# Fitting a minibinder to an antibiotic biosynthesis monooxygenase

Let's begin with the surface that the binder covered. On our target, an antibiotic biosynthesis monooxygenase, it ran across helices, loops and a strand, mixing aromatic side chains with positively charged ones.

The target sequence: MTSTEGTEGTEGTERTERTEGTERIRVVVYLRAPEDGTEPLERAYREISWVRPDTVPGLLRSELLRDVDRPDEFVLHGEWESLEAYRTWQFGPDHKDNPSALRSFQDRSRGRHYAVYGIASEEV

The starting 64-residue minibinder: GNVNLDEPISKRDALDVLAEQLKAGKITQHDFMDLEDPRWQDPSMTWGRFFELLEAAIRRKAAQ

Predicted starting complex, target first:
């Protein structure tokens, strides 16, 4: 952390002006289940390493979302503490040497099968 | 470097090359995404073709 703003006596609340290159991010992966069932996709999700916050540095949360109207369409939503943390994993040996078990379920019908967003604004 | 341009490129090798370019700001996130699994849509993707696509991506970023 760089220098803090403000004076002595600010009540225990740390203020961060901005966090360039360290902003929290969201990764969204578009997936589609085979016609014969969703279980293979759901099983693959449970088995991939990057859905486990307790073992993946910087991964804060992972969710497998199912479209409420289209039961074969899923989204894997990952919450990462920073783009740097995500890219450390993405370019690390656990990912580079191990193709994702979800690769065959990637839905490229929108063009790219995933997206990476920074947090532009947040209400807490 | 020491690659046969007619040989297939693996995902691992593509990621090694692309990571350097992305970290250096030489390509966009979107162009990285288009190149990171080079044989997904083109099982015959070679090193030579991959480098052509990468060069184009670098030129696009430089033109922004």
């Amino acid at each position: 952390m760089t220098s803090t703003e403000g004076t002595e006596g600010t009540e225990g609340t740390e203020r961060t002006e901005r966090t360039e290159g360290t902003e929290r991010i969201r990764v969204v992966v578009y997936l589609r289940a085979p016609e014969d069932g969703t279980e293979p996709l759901e099983r693959a999700y449970r088995e991939i390493s990057w859905v486990r916050p307790d073992t993946v540095p910087g991964l804060l949360r992972s969710e497998l979302l199912r479209d409420v109207d289209r039961p074969d369409e899923f989204v894997l939503h990952g919450e990462w503490e920073s783009l740097e943390a995500y890219r450390t994993w993405q370019f690390g040996p656990d990912h580079k040497d191990n193709p994702s078990a979800l690769r065959s379920f990637q839905d490229r019908s929108r063009g790219r099968h995933y997206a990476v967003y920074g947090i532009a604004s947040e209400e807490v | 470097g020491n690659v046969n341009l007619d040989e297939p490129i693996s995902k691992r090798d593509a990621l090694d090359v692309l990571a350097e370019q992305l970290k250096a700001g030489k390509i966009t996130q979107h162009d990285f995404m288009d190149l990171e699994d080079p044989r997904w849509q083109d099982p015959s993707m070679t090193w030579g073709r991959f480098f052509e696509l990468l060069e184009a991506a670098i030129r696009r970023k430089a033109a922004q």

Every structure and binding outcome here was computed, and none was measured. Initially, the binder's first helix lay against target F91 and K96, its second reached target R112 and Y114, and the following loop met target R103. A script made each variant from the best design so far, which I'll call the parent.

## K11R/W40Y

The pair K11R/W40Y was predicted to improve binding. In the first helix, binder K11 had only grazed target H95. Arginine hydrogen-bonded to that residue and to the backbone of target H95 and K96, and rested against P99. In the loop, binder Y40 kept tryptophan's contact with target R103 but not R108.

The pose shifted too, so this comparison could not divide the credit. Both substitutions were carried forward.

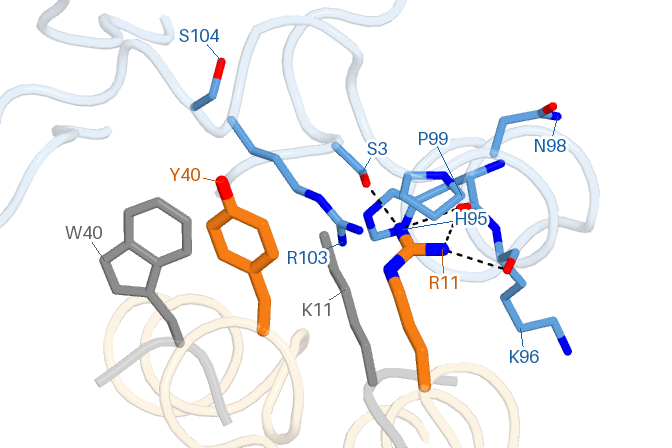
K11R/W40Y near target H95, K96, P99 and R103, with old side chains gray, new ones orange and target residues blue. Here and below, any dashes link polar atoms that lie close in one sampled model; the text counts only contacts that most of the models share.

## Q41E

With Q41E, predicted affinity decreased. The binder's loop glutamine had brushed target R108, whereas glutamate formed a salt bridge with target R103. Meanwhile, binder Y40 lost its contact with that same arginine, so the new bridge may have cost more than it offered. The parent stayed.

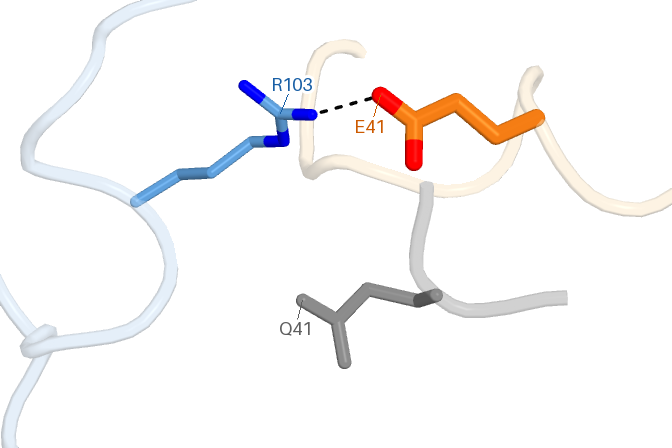
Q41E beside target R103, with the old binder overlaid on the new pose.

## L15R/Y40F

Predicted affinity decreased sharply for L15R/Y40F. Binder L15, in the first helix, had lain against target H95 and K96, and binder Y40 against target R103. The variant had no reliable pose. A positive charge beside target K96 was a plausible problem, though the lost tyrosine hydroxyl could also have mattered.

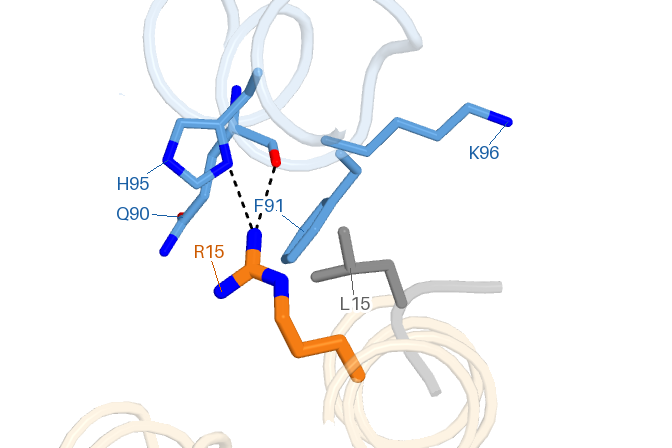
L15R among target Q90, F91, H95 and K96.

## L15N/E36W

L15N/E36W was predicted to impair binding severely, and the binder could not be placed with confidence. Polar asparagine replaced the leucine that had covered target H95 and K96. In the second helix, bulky tryptophan replaced a glutamate that had just reached target Q90 and H95. Either change might have spoiled the fit.

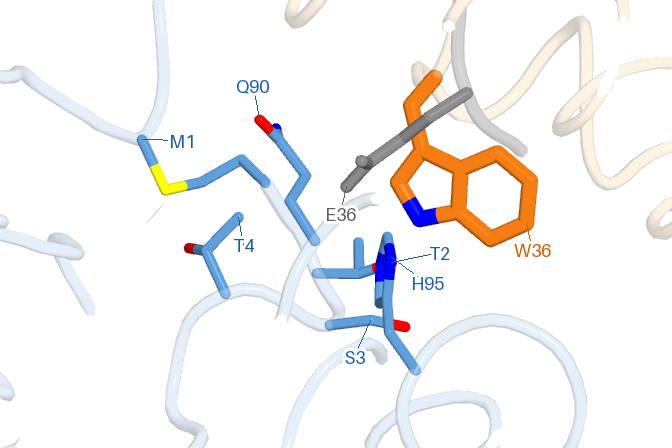
E36W near target Q90 and H95, overlaid on the parent's pose.

## R11D/Q41A

For R11D/Q41A, predicted affinity decreased. Neither new side chain held a steady contact with the target, and the pose moved. Binder Q41 had made little contact before, so I suspect the loss of arginine's hydrogen bonds to target H95 and K96, although the pair left that unproven.

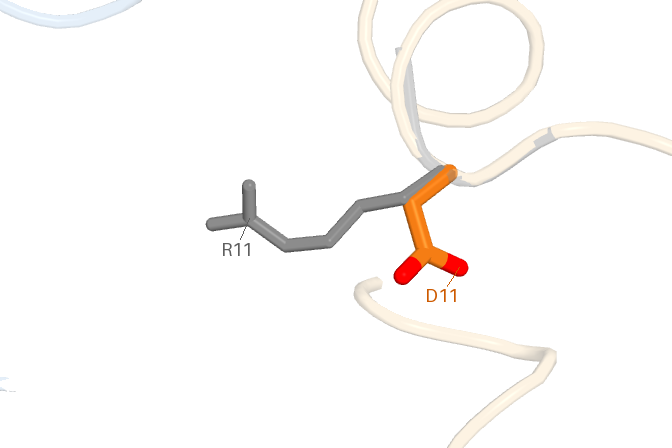
R11D with the old binder overlaid on the new pose and no target residue close enough to draw.

## F32R/M33D

F32R/M33D brought a large decrease in predicted affinity. On the second helix, binder F32 had nestled against target Q90 and F91, and binder M33 against target Y114 and V116. No dependable pose emerged. Burying a charge means stripping away its water, which probably made these poor replacements for hydrophobic residues.

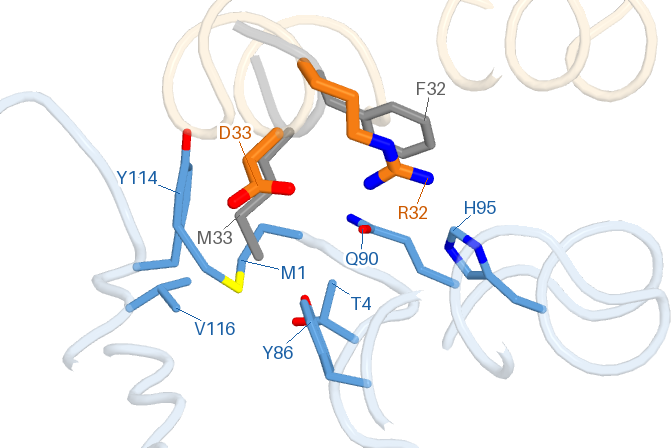
F32R/M33D near target Q90, H95, Y114 and V116, overlaid on the parent's pose.

## R12V/L15F

R12V/L15F was predicted to impair binding greatly, leaving the pose uncertain. Valine could not reproduce the salt bridge from binder R12 to target D97. Phenylalanine kept binder position 15 hydrophobic, but its rigid ring may have fitted poorly against target H95 and K96.

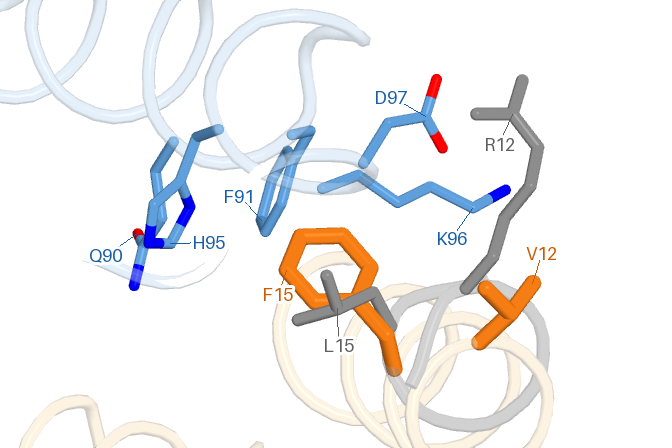
R12V/L15F near target F91, H95, K96 and D97.

## M33V

With M33V, predicted affinity increased. Methionine had touched target Y114 and V116, while the shorter valine sat against Y114 and R112. Elsewhere, binder E36 gained packing against target Y114 and binder Q41 a hydrogen bond to target R108, although binder Q29 lost its bond to target Q90.

A compact hydrophobic side chain perhaps let the second helix and loop settle more comfortably. This variant became the parent.

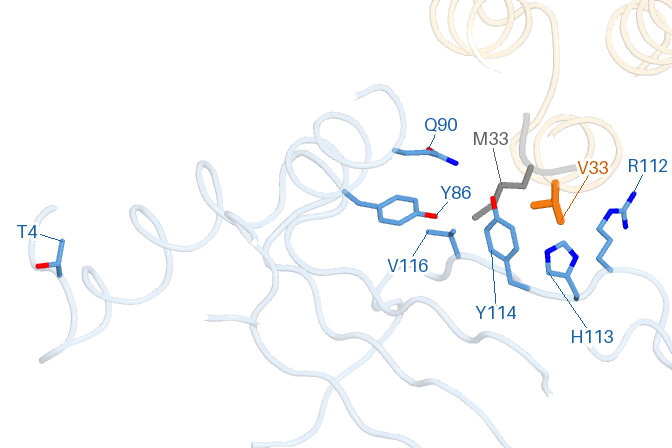
M33V near target R112, Y114 and V116.

## L22A/F32D

Predicted affinity decreased steeply with L22A/F32D. Binder L22 and F32 had both leaned on target F91, one from each helix. Shortening one and charging the other probably dismantled that hydrophobic cluster, but there was no trustworthy pose to confirm it.

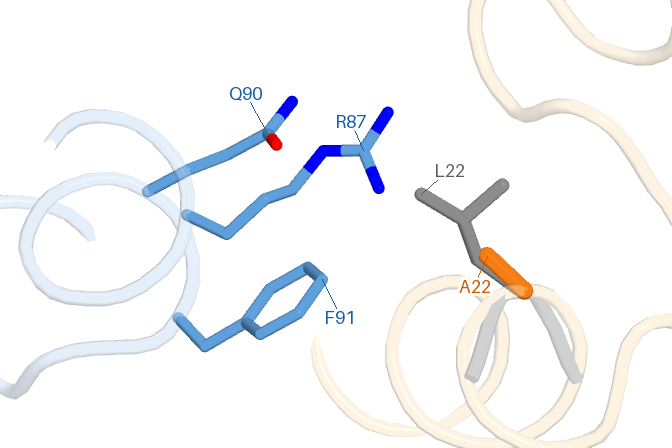
L22A near target R87, Q90 and F91, overlaid on the parent's pose.

## R11S/D37L

The combination R11S/D37L was predicted to impair binding heavily and gave no convincing placement. Serine lacked the reach that binder R11 had used to bond with target H95 and K96. Leucine could not replace the salt bridge from binder D37, in the loop, to target R103. Either loss might have been responsible.

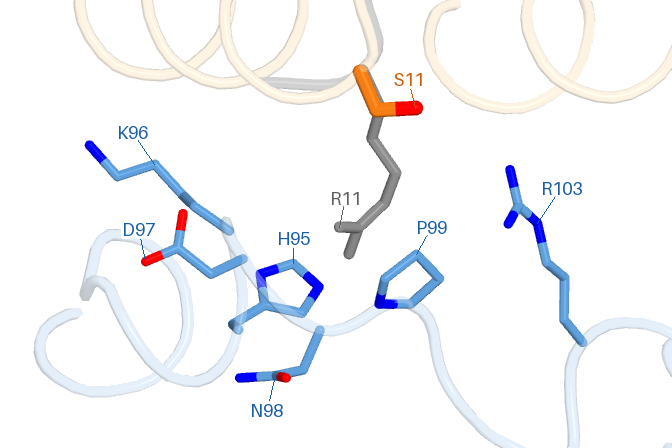
R11S near target H95, K96 and P99, overlaid on the parent's pose.

## D6G/V33D

For D6G/V33D, predicted affinity decreased greatly, and the pose was unresolved. Binder D6, in a loop, had made no lasting target contact, while binder V33 had rested on target R112 and Y114. Aspartate again seemed ill suited to that packing role, even near an arginine, though glycine might also have loosened the binder.

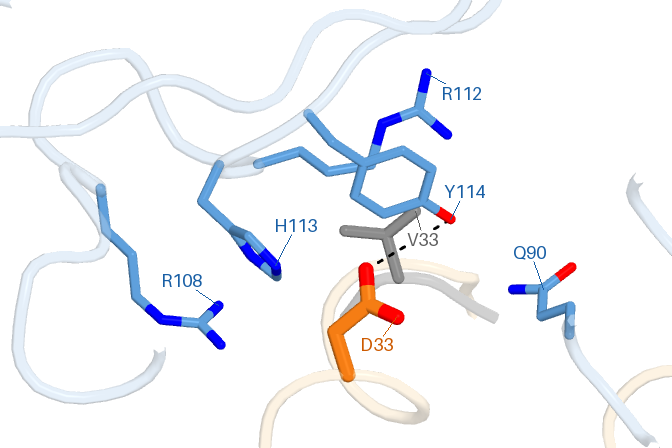
V33D near target R112, H113 and Y114.

## Q29H/V33M

Q29H/V33M was predicted to impair binding strongly. At binder position 29, histidine kept the contact with target V116 but lost glutamine's hydrogen bond to target R87. Methionine retained target R112 and Y114 and added A115, yet it reversed a previously favorable substitution. Both changes may have contributed.

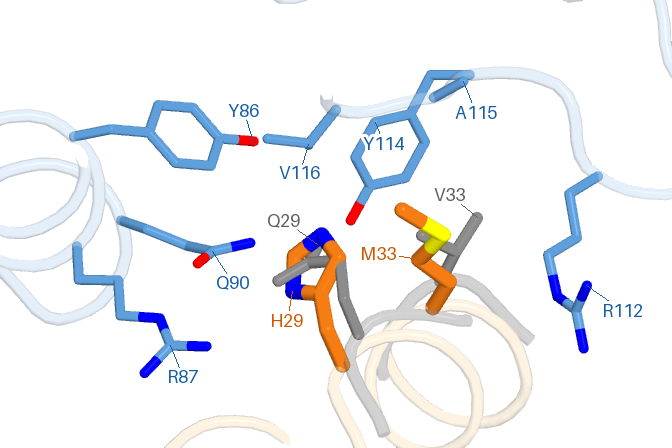
Q29H/V33M near target R87, R112, Y114, A115 and V116.

## D34L/D37L

A large decrease in predicted affinity followed D34L/D37L. Binder D34 and D37 had formed salt bridges with target R112 and R103, respectively. Leucines could offer those arginines no countercharge, which may explain why no reliable pose was found.

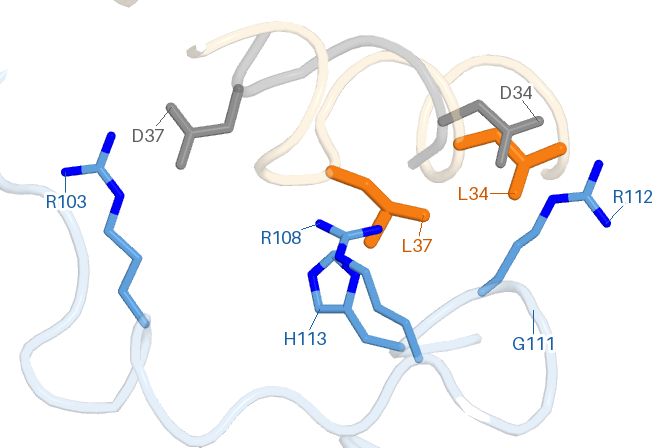
D34L/D37L near target R103, R108 and R112, overlaid on the parent's pose.

## R11K

On its own, R11K was predicted to impair binding severely. Lysine only skimmed target H95, K96 and N98, losing arginine's hydrogen bonds and its contact with target P99. Here we had position 11 in isolation, with its charge unchanged. The likely difference was arginine's broad guanidinium group, which can donate hydrogen bonds to several neighboring acceptors.

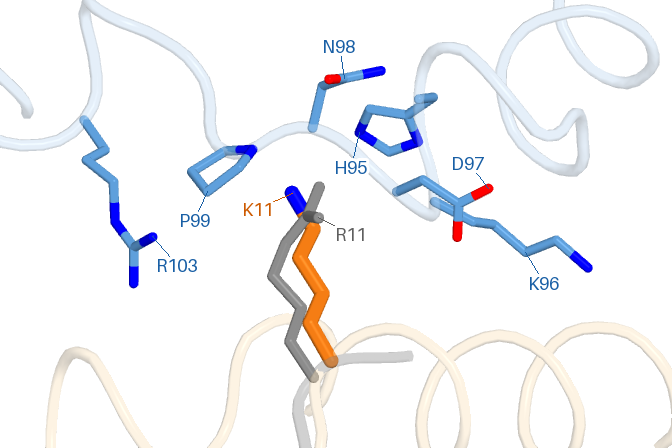
R11K near target H95, K96, N98 and P99.

## H30N/F32Y

Predicted affinity increased with H30N/F32Y. Binder N30 still touched target R112, though without histidine's backbone hydrogen bond. Binder Y32 kept the contact with target Q90 and exchanged F91 for H95. Binder R12 also gained packing against target K96, and binder Q29 regained its bond to target Q90.

A ring with a polar tip may have suited those polar neighbors, but neither substitution was tested alone. Both entered the new parent.

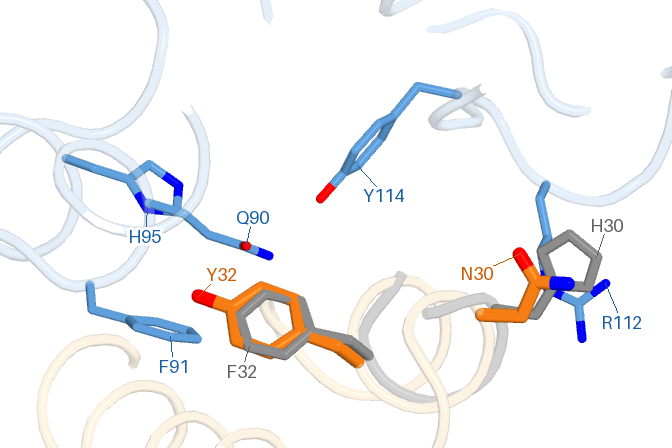
H30N/F32Y near target Q90, F91, H95 and R112.

## R11M

With R11M, predicted affinity decreased sharply. Methionine was long and flexible, yet it found no stable contact where arginine had bonded to target H95 and K96. Length without hydrogen-bond donors was apparently insufficient.

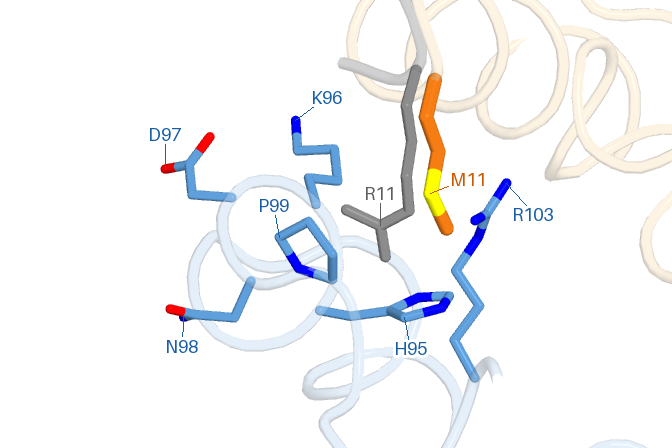
R11M near target H95, K96 and P99.

## R11Q/K23L

R11Q/K23L was predicted to impair binding greatly. At binder position 23, leucine touched target F91 just as lysine had. Binder Q11, although able to donate hydrogen bonds, kept none of arginine's contacts. Its shorter reach seemed the likelier cause, given the single substitutions at this position.

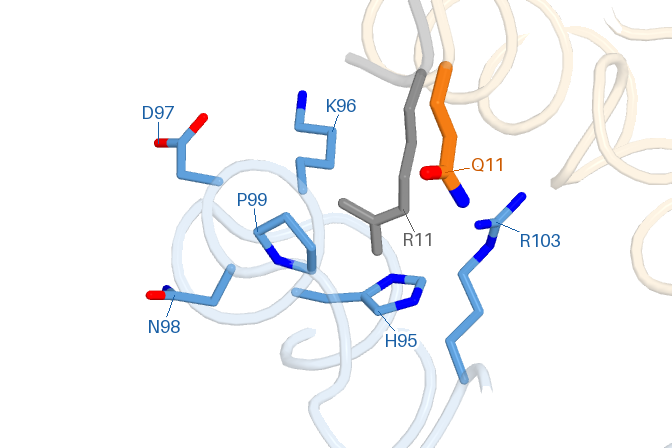
R11Q near target H95, K96 and P99.

## D37Y

D37Y produced a large decrease in predicted affinity. Tyrosine lay against target R108 and H113, giving up aspartate's salt bridge to target R103, and binder E36 lost its packing against target Y114. The new ring contacts apparently could not compensate, and the parent was kept.

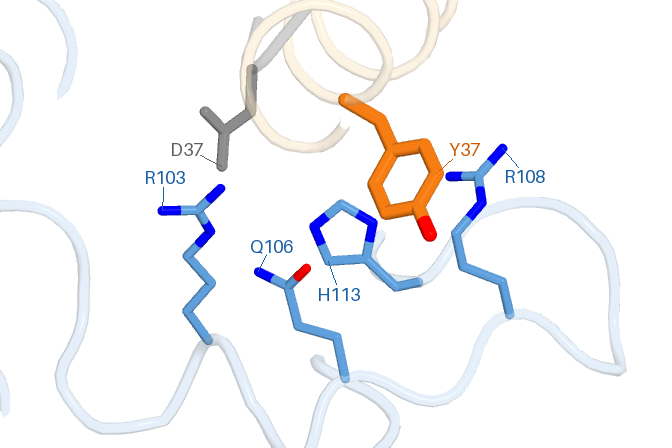
D37Y near target R103, Q106, R108 and H113.

## What the target wanted from a binder

The best design carried K11R/H30N/F32Y/M33V/W40Y, and its predicted affinity was far above that of the start.

Its sequence: GNVNLDEPISRRDALDVLAEQLKAGKITQNDYVDLEDPRYQDPSMTWGRFFELLEAAIRRKAAQ

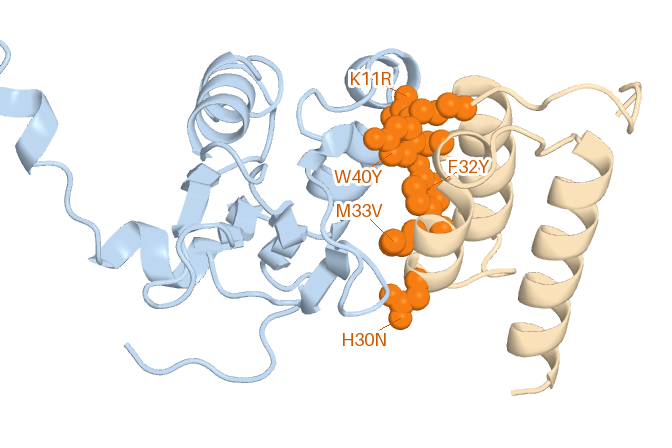
The final complex, with the target pale blue, the binder pale orange and side chains that differ from the start as orange spheres.

So what did the predictions favor? On the binder's first helix, the clearest preference was arginine at 11, bonding to target H95 and the nearby backbone. Binder L15 and L22 supplied hydrophobic packing, while R12 and D16 paired with target D97 and K96, though none of these was tested alone.

On the second helix, the predictions favored compact, hydrophobic valine at 33 against target Y114. Paired substitutions also pointed to an aromatic ring at 32 and glutamine at 29, near target Q90 and R87. Aspartates at binder 34 and 37 matched target R112 and R103, with firmer evidence for 37.

The changes to avoid, by these predictions, were replacing binder R11, even with lysine, disturbing L15, putting charges at 32 or 33, and removing those aspartates. Simply adding an acid near this positive surface, as at binder position 41, was not favored either.